Changes to a minibinder against a Roseobacteraceae polyketide cyclase family protein

The target was a Roseobacteraceae protein of the polyketide cyclase / dehydrase and lipid transport family.

Target sequence: MKFSTREDISAPIDSVWETVTDFRSFERRALRNGIEVTRKADDQAGLGAGWTLRFSFRGSQRTLETEVTGCEPPNNMEFSGHVGGLDTVFTVELVALSQSVTRVMISLEVKPATLPARIMIQTAKLAKGKLDKRFRTQVGKYIKQIASA

Starting binder: KKSLVEYSFDLIYYIIYYLLKDDDDDDLEEEEDEAILEQFDKIYDVGKKIFNNPNLTEAEAEEKAEKERDKLEEKLKEIEEEFEERRRRRRRRR

Backbone model:
């Protein structure tokens, strides 16, 4: 199951790259949402940076492991996530359309590794139209905020 | 297996819900989201019962889960129609 969005913003690619690789900002946002964040290696940026995310859902503590598995400055960042019966890939791609305009493409893919996970992803697909709209709306807001920084 | 069903569905919803939650949603959008999430909570609970039932083969569990998904699909269509009607009425009053 894959979600994606694209926005063209008025900012130079190197400025956009610096913003999207600001992992401290990501960590603060997660903490504000009640997610416990632990760095696997202190202050590592780029390839090999990783986090353990702990959160509560439906009365149980959950743990997600994630790490940067691809990093090609200033164009591409890839994060892999692993938890239970799910694998995720989160990708940020930047293309300079000019010195002052950057195309930002963000995607999230969620892959099942078990029969229950496959069934639940197939069930989530029944609302994919709503989820697609939400992904585009929320991620689009984030991308547009980069131009305002 | 019980944990795997929990992890799979919780994490899809938790990641998407937290990443996509929009504090700027209007009141009708928020109500629709909660109604949809309630239906996913129901299938989560039913799915746990199906896949943790030792008396079912894997094929039987998949068939029962698919039947429950079909019921969910009908309910999601009803929710979509209800909230579209409510949005049309709100626009007419303005």
């Amino acid at each position: 199951m894959k979600f994606s969005t694209r926005e063209d913003i008025s900012a130079p690619i190197d400025s956009v790259w610096e913003t999207v690789t600001d992992f401290r900002s990501f960590e603060r946002r997660a903490l504000r949402n009640g997610i416990e964040v632990t760095r696997k290696a202190d202050d590592q940026a780029g390839l090999g940076a990783g986090w353990t995310l702990r959160f509560s859902f439906r009365g149980s503590q959950r743990t997600l492991e994630t790490e940067v598995t691809g990093c090609e400055p200033p164009n591409n960042m890839e994060f892999s996530g692993h938890v239970g019966g799910l694998d995720t890939v989160f990708t940020v791609e930047l293309v300079a359309l000019s010195q002052s305009v950057t195309r930002v493409m963000i995607s999230l893919e969620v892959k099942p590794a078990t029969l229950p996970a496959r069934i639940m992803i197939q069930t989530a697909k029944l609302a994919k139209g709503k989820l697609d709209k939400r992904f585009r709306t929320q991620v689009g807001k984030y991308i547009k905020q980069i131009a305002s920084a | 297996k019980k944990s795997l069903v929990e992890y799979s569905f919780d994490l899809i919803y938790y990641i998407i819900y937290y990443l996509l939650k929009d504090d700027d949603d209007d009141d009708l959008e928020e109500e629709e989201d909660e109604a949809i999430l309630e239906q996913f909570d129901k299938i989560y609970d039913v799915g746990k019962k199906i896949f943790n039932n030792p008396n079912l083969t894997e094929a039987e569990a998949e068939e029962k889960a698919e039947k429950e998904r079909d019921k969910l699909e009908e309910k999601l269509k009803e929710i979509e129609e209800e909230f579209e009607e409510r949005r049309r009425r709100r626009r007419r009053r303005r």

All structures and binding effects below came from calculation, not experiment.

The first variant was L4→M/S8→A, in binder helix 1, where L4 grazed target G85 and T114 and S8 rested on target A117. Predicted binding was essentially unchanged, and the start remained the working design. The pose shifted, leaving M4 without a lasting partner and A8 only brushing the target.

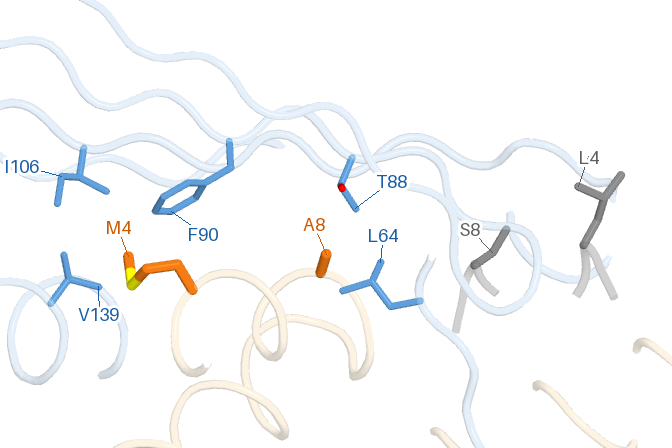
L4→M/S8→A near target L64, T88 and F90, with the old binder overlaid on the new pose (old side chains gray, new orange, target blue). Each close-up shows one of several predicted models, with close polar atoms joined by dashes; some don't hold up in repeat predictions, and the text doesn't count them.

In I12→L/F40→R, the original I12 touched target L86 and I121, and F40 in helix 2 touched target T123 and A124. The calculation disfavored the pair. No reliable pose emerged; placing a charge on a largely nonpolar patch may have contributed.

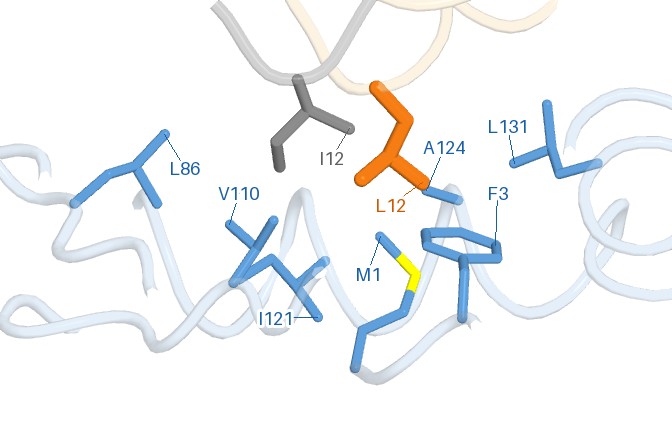
I12→L overlaid on the earlier pose, near target L86, I121 and A124.

I12→V alone shortened the side chain facing target L86 and I121. It was expected to enhance affinity and was kept. Valine held both contacts and added target M120, while binder F9 reached target P116, suggesting that the helix settled differently around the smaller residue.

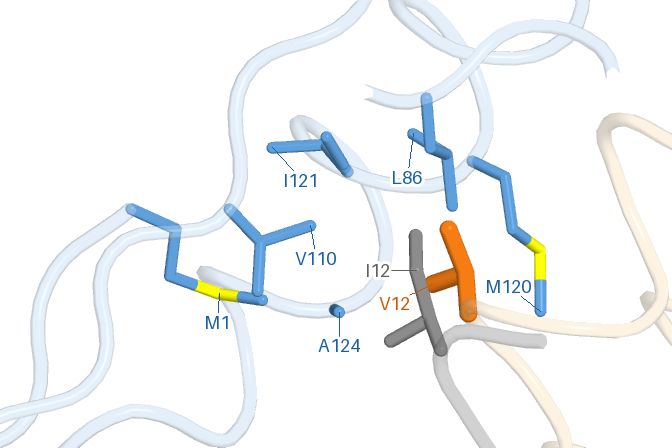
I12→V among target L86, M120 and I121.

D10→E/D45→W altered aspartates in helices 1 and 2 that formed salt bridges with target R62 and R58, respectively. Predicted binding was much weaker. The variant could not be placed with confidence, so disruption of these bridges was only a plausible cause.

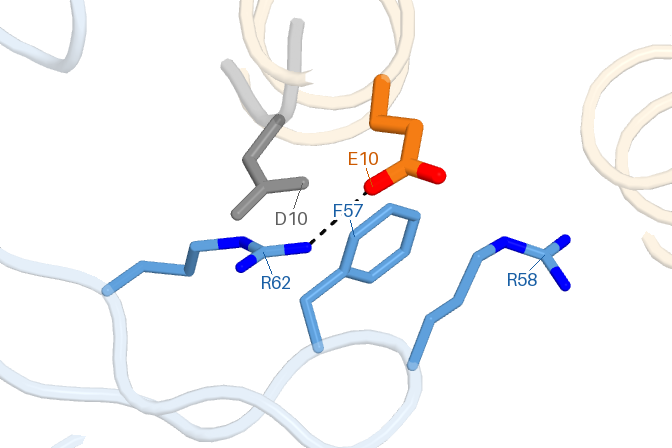
D10→E beside target F57, R58 and R62.

Y14→L replaced a helix 1 ring lying against target F57. This variant was expected to be a weaker binder. Leucine touched both target F55 and F57, but perhaps fitted these phenylalanines less well than a flat aromatic ring.

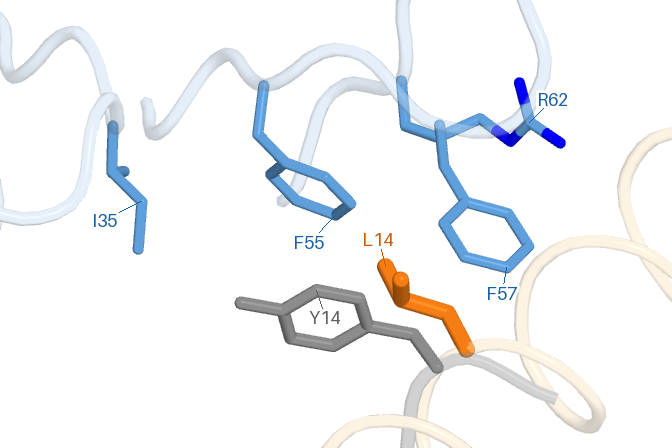
Y14→L beside target F55 and F57.

D10→E/D45→L again changed the partners of target R62 and R58. The calculation strongly disfavored it, and no dependable pose resulted. Both variants at these positions lengthened D10 and removed the charge of D45, so either loss of fit or loss of charge could have been responsible.

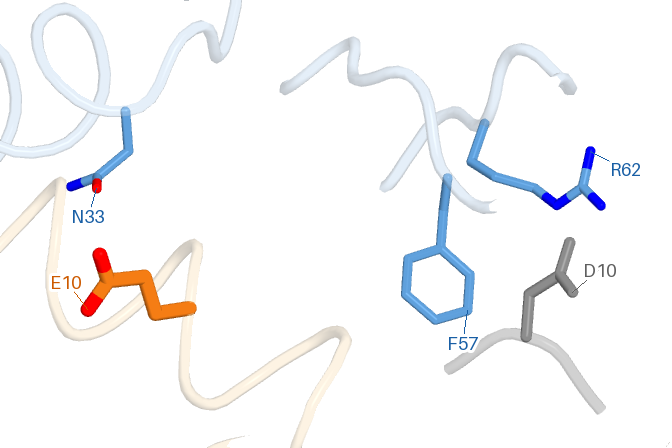
D10→E overlaid on the earlier pose, near target F57 and R62.

Next came V12→I/Y14→F/D33→N. V12 touched target L86, M120 and I121, Y14 touched target F57, and D33 in helix 2 paired with target K130 and R134. Predicted binding was stronger, and all three changes entered the working design. I12 kept valine's partners, F14 met target F55 and F57, and N33 hydrogen-bonded to target K130. Since valine had earlier outperformed isoleucine, the gain probably came from F14 or N33, though neither was isolated.

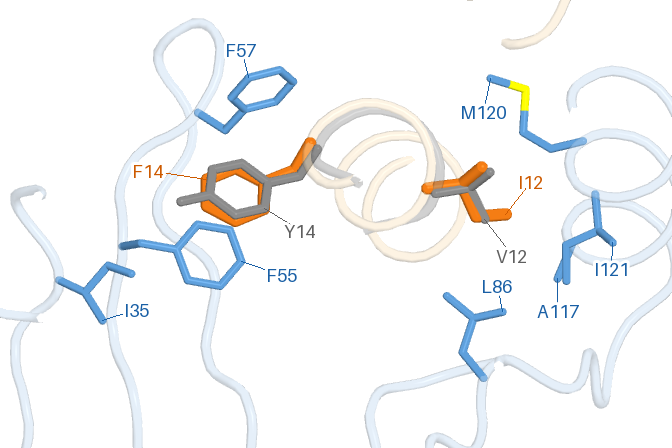
V12→I and Y14→F with target F55, F57, L86, M120 and I121.

D24→N neutralized a binder loop residue that formed a salt bridge with target K141. The change was expected to reduce affinity. Asparagine only grazed the lysine, suggesting that the charge mattered.

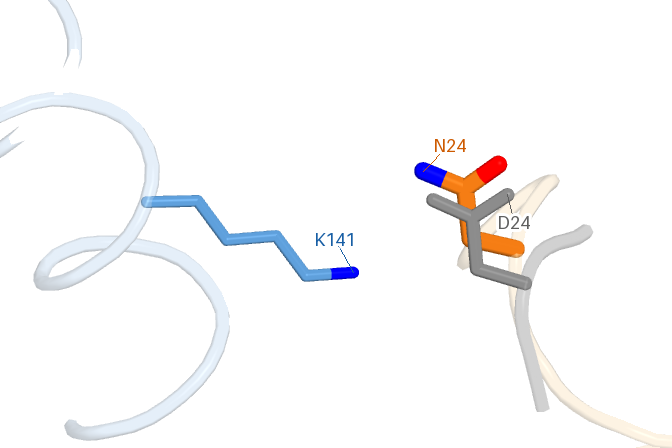
D24→N beside target K141.

I43→F enlarged a helix 2 residue resting on target T123. The calculation favored it, and it was carried forward. The ring reached target M120 as well as T123, and binder R69 gained a hydrogen bond to target Q122. A broader side chain probably seated the binder better along this target helix.

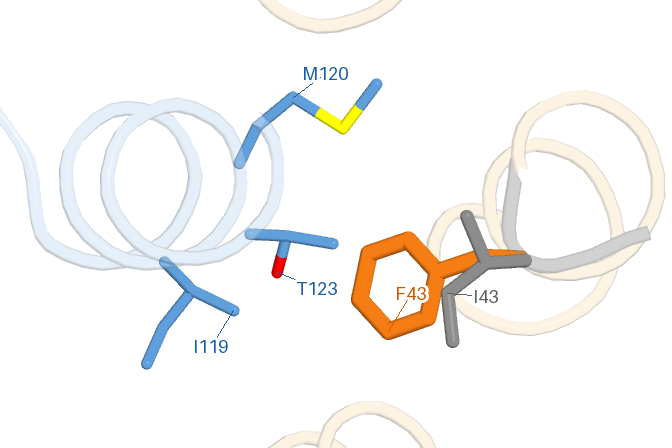
I43→F against target I119, M120 and T123.

I12→Q/D24→N put an amide among target L86, M120 and I121 and removed the charge paired with target K141. The result was expected to be a much weaker binder. Q12 hydrogen-bonded to the backbone of target I121 but lost L86, and N24 hardly reached K141. Burying a polar group likely added to the cost already seen for N24.

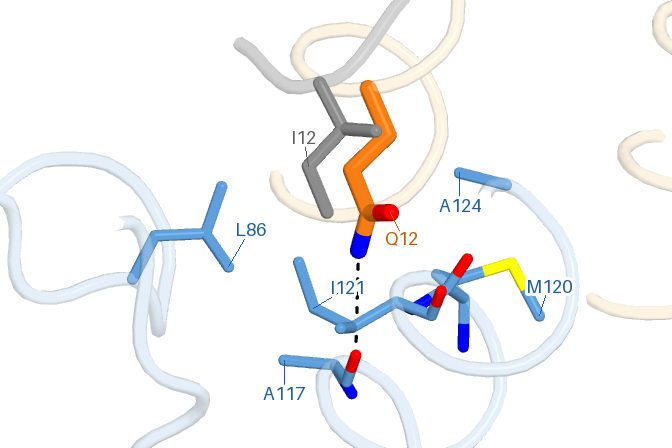
I12→Q among target L86, M120 and I121.

F43→L removed the ring covering target M120 and T123. Predicted binding was far weaker. Leucine retained both partners, but binder I16 lost target A124 and binder L72 lost target L126. Like isoleucine, it may have offered too little surface here.

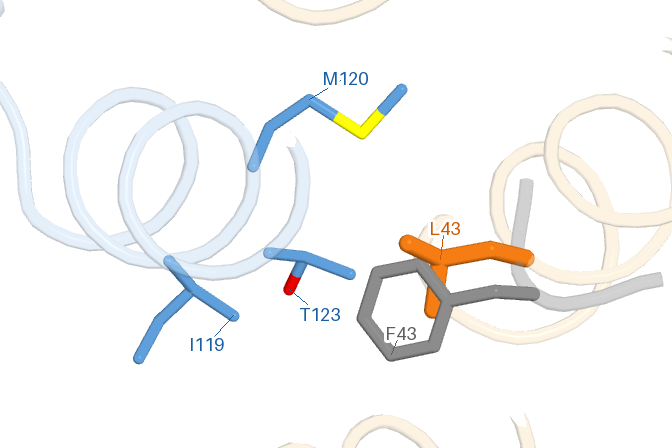
F43→L against target I119, M120 and T123.

E73→K reversed the charge of a helix 3 residue lying on target L126. Expected affinity stayed about level, and the change was not kept. Lysine also touched L126, a contact that probably depended on the side chain's carbons more than its charge.

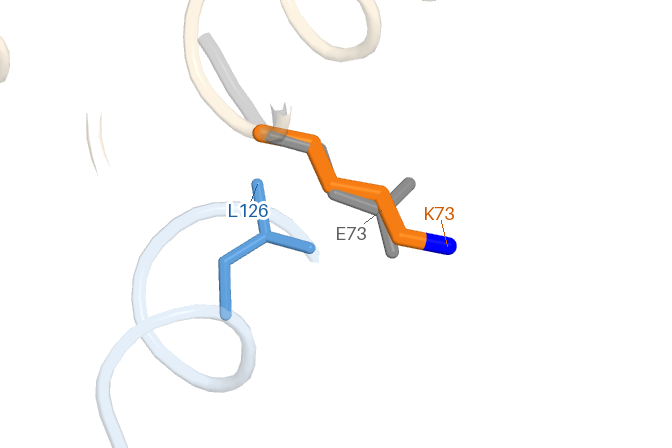
E73→K beside target L126.

In Y17→M/I36→E/F40→W, Y17 of helix 1 had touched target F57, I36 of helix 2 target K130, and F40 target T123, A124 and A127. The combination was strongly disfavored by the calculation. M17 scarcely met F57, E36 formed a salt bridge with K130, and W40 traded A127 for target M120. Binder L19 also lost its hold on target R134. Tryptophan's bulk may have displaced the binder, but no single change could be blamed.

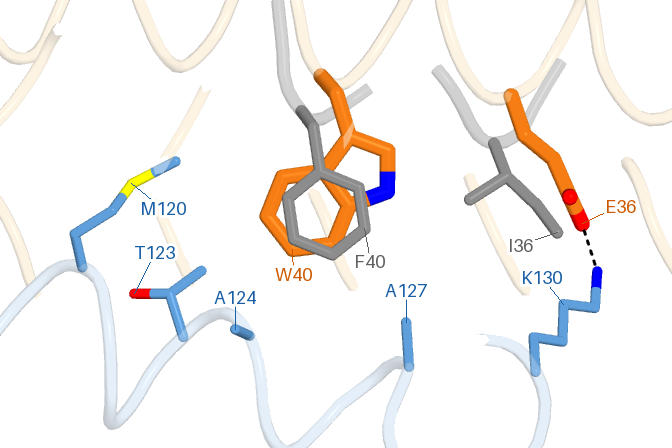
F40→W and I36→E with target M120, T123, A124, A127 and K130.

L76→V shortened another helix 3 residue touching target L126. It was expected to reduce affinity sharply. Valine made no persistent contact, and binder L19 lost target F3 and F135, so leucine's reach apparently helped support distant parts of the interface.

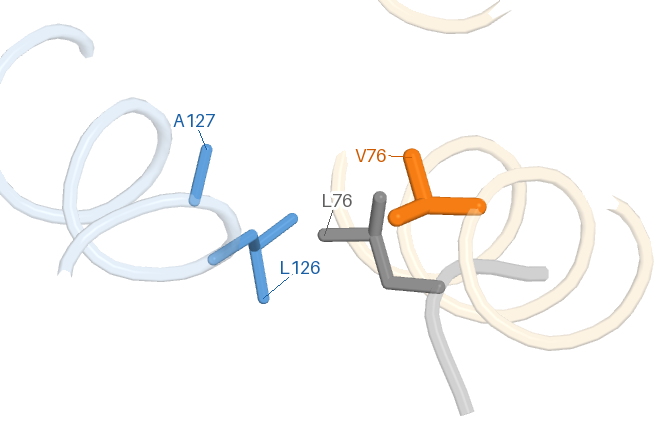
L76→V near target L126 and A127.

Y17→Q exchanged a ring resting on target F57 for an amide. Predicted binding was about the same, and tyrosine stayed. Glutamine only skimmed F57, suggesting that this particular ring contributed little.

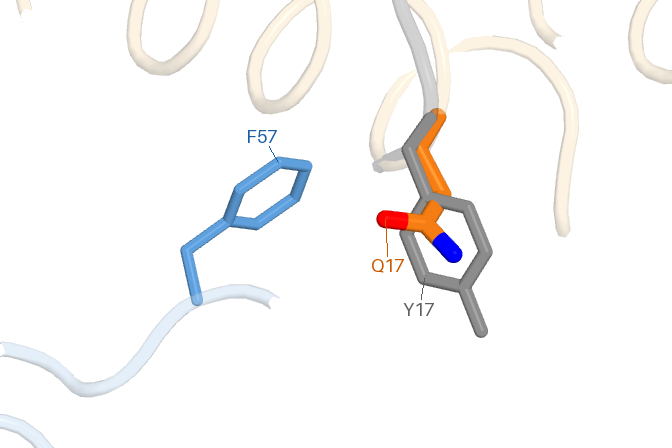
Y17→Q beside target F57.

I12→L/I15→L/N33→D followed. I12 sat against target L86, M120 and I121, nearby I15 brushed target L108 and V110, and N33 hydrogen-bonded to target K130. The calculation disfavored this variant. L12 kept the same partners, L15 settled on L108, and D33 regained salt bridges to target K130 and R134, although binder L19 lost its backbone hydrogen bond to R134. The contacts did not clearly explain the result.

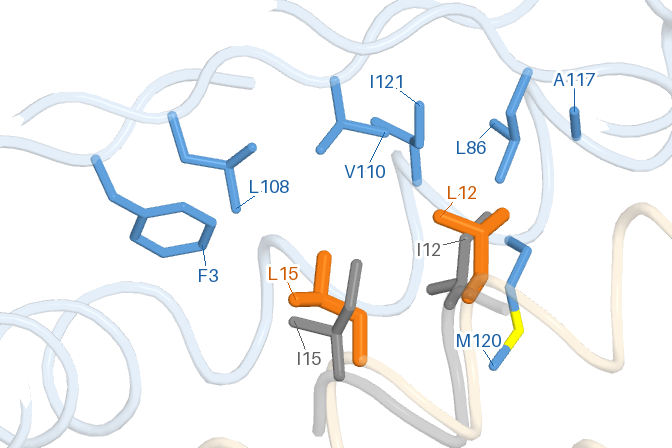
I12→L and I15→L among target L86, L108, V110 and I121.

L11→S/E30→K changed a helix 1 leucine lying on target V83 and L86 and a helix 2 glutamate with no stable target partner. The variant was expected to be a stronger binder and became the working design. S11 still touched L86 and hydrogen-bonded to the backbone of target V83 and G84, while binder K2 gained hydrogen bonds to target R58 and S60. A small hydroxyl-bearing residue plausibly suited this accessible backbone. K30 found no lasting partner, though a contribution from it could not be excluded.

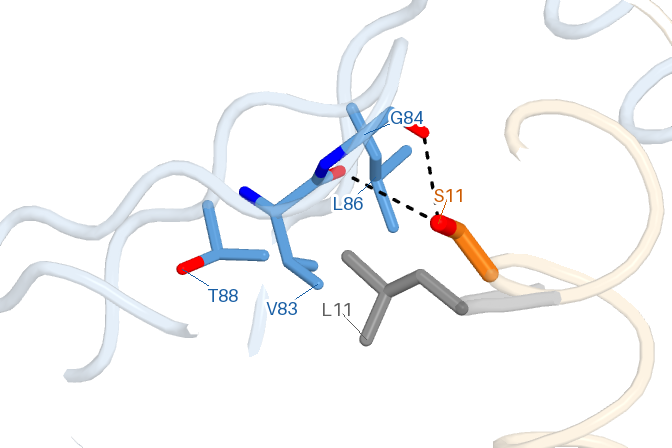
L11→S beside target V83, G84 and L86.

In Y7→E/S8→G/D41→E, Y7 had leaned on target R62, S8 had hydrogen-bonded to target T114 and touched P116 and A117, and D41 in helix 2 had paired with target R58. Predicted binding was weaker. E7 made a backbone hydrogen bond to R62 and E41 kept the salt bridge, but G8 made only glancing contacts, and binder K2 lost its hydrogen bonds. Losing the serine hydroxyl, or loosening the helix with glycine, may have contributed.

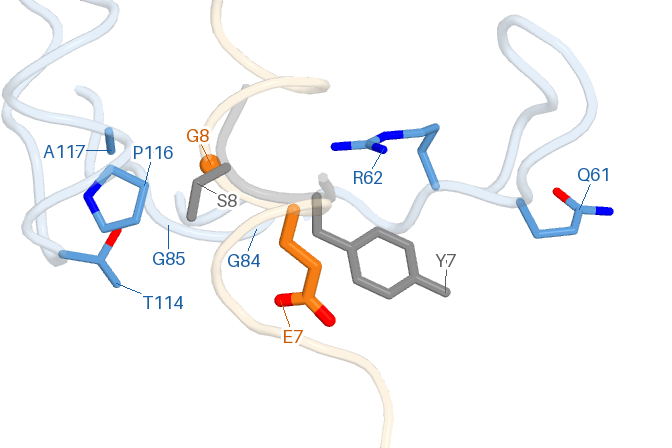
S8→G and Y7→E near target R62, G84, T114 and A117.

The best design overall carried L11→S/Y14→F/E30→K/D33→N/I43→F, with position 12 back at isoleucine. Its predicted binding was far stronger than that of the start, and its interface was modelled with confidence.

Final binder: KKSLVEYSFDSIYFIIYYLLKDDDDDDLEKEENEAILEQFDKFYDVGKKIFNNPNLTEAEAEEKAEKERDKLEEKLKEIEEEFEERRRRRRRRR

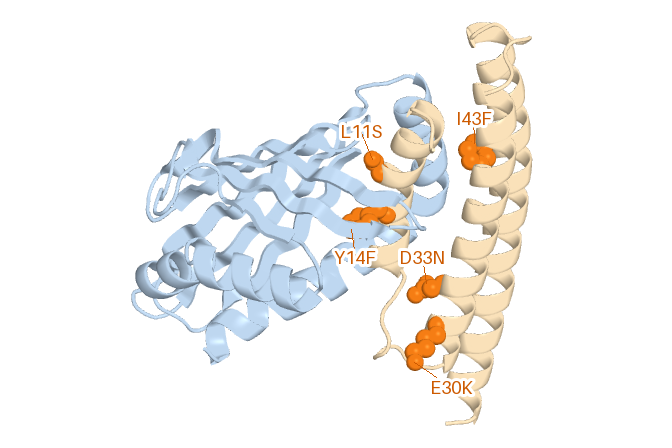
The final complex, with the target pale blue, the binder pale orange and side chains that differ from the start as orange spheres.

Overall, the predictions favored a nonpolar core with polar edges. The clearest preferences were phenylalanine at binder position 43, over target M120 and T123, and leucine at 76, reaching target L126. Binder position 12 suited valine or isoleucine against target L86, M120 and I121, and position 14 an aromatic ring beside target F55 and F57. At the edges, the calculation favored aspartate at binder 24 for target K141 and, only within combined changes, serine at 11 for the target V83 and G84 backbone and asparagine at 33 for target K130.

The predictions argued against leucine at binder 14 or 43, shortening 76 and neutralizing 24. Less directly, they disfavored glutamine or leucine at 12, arginine or tryptophan at 40, glycine at 8, and changing D10 and D45 together opposite target R62 and R58.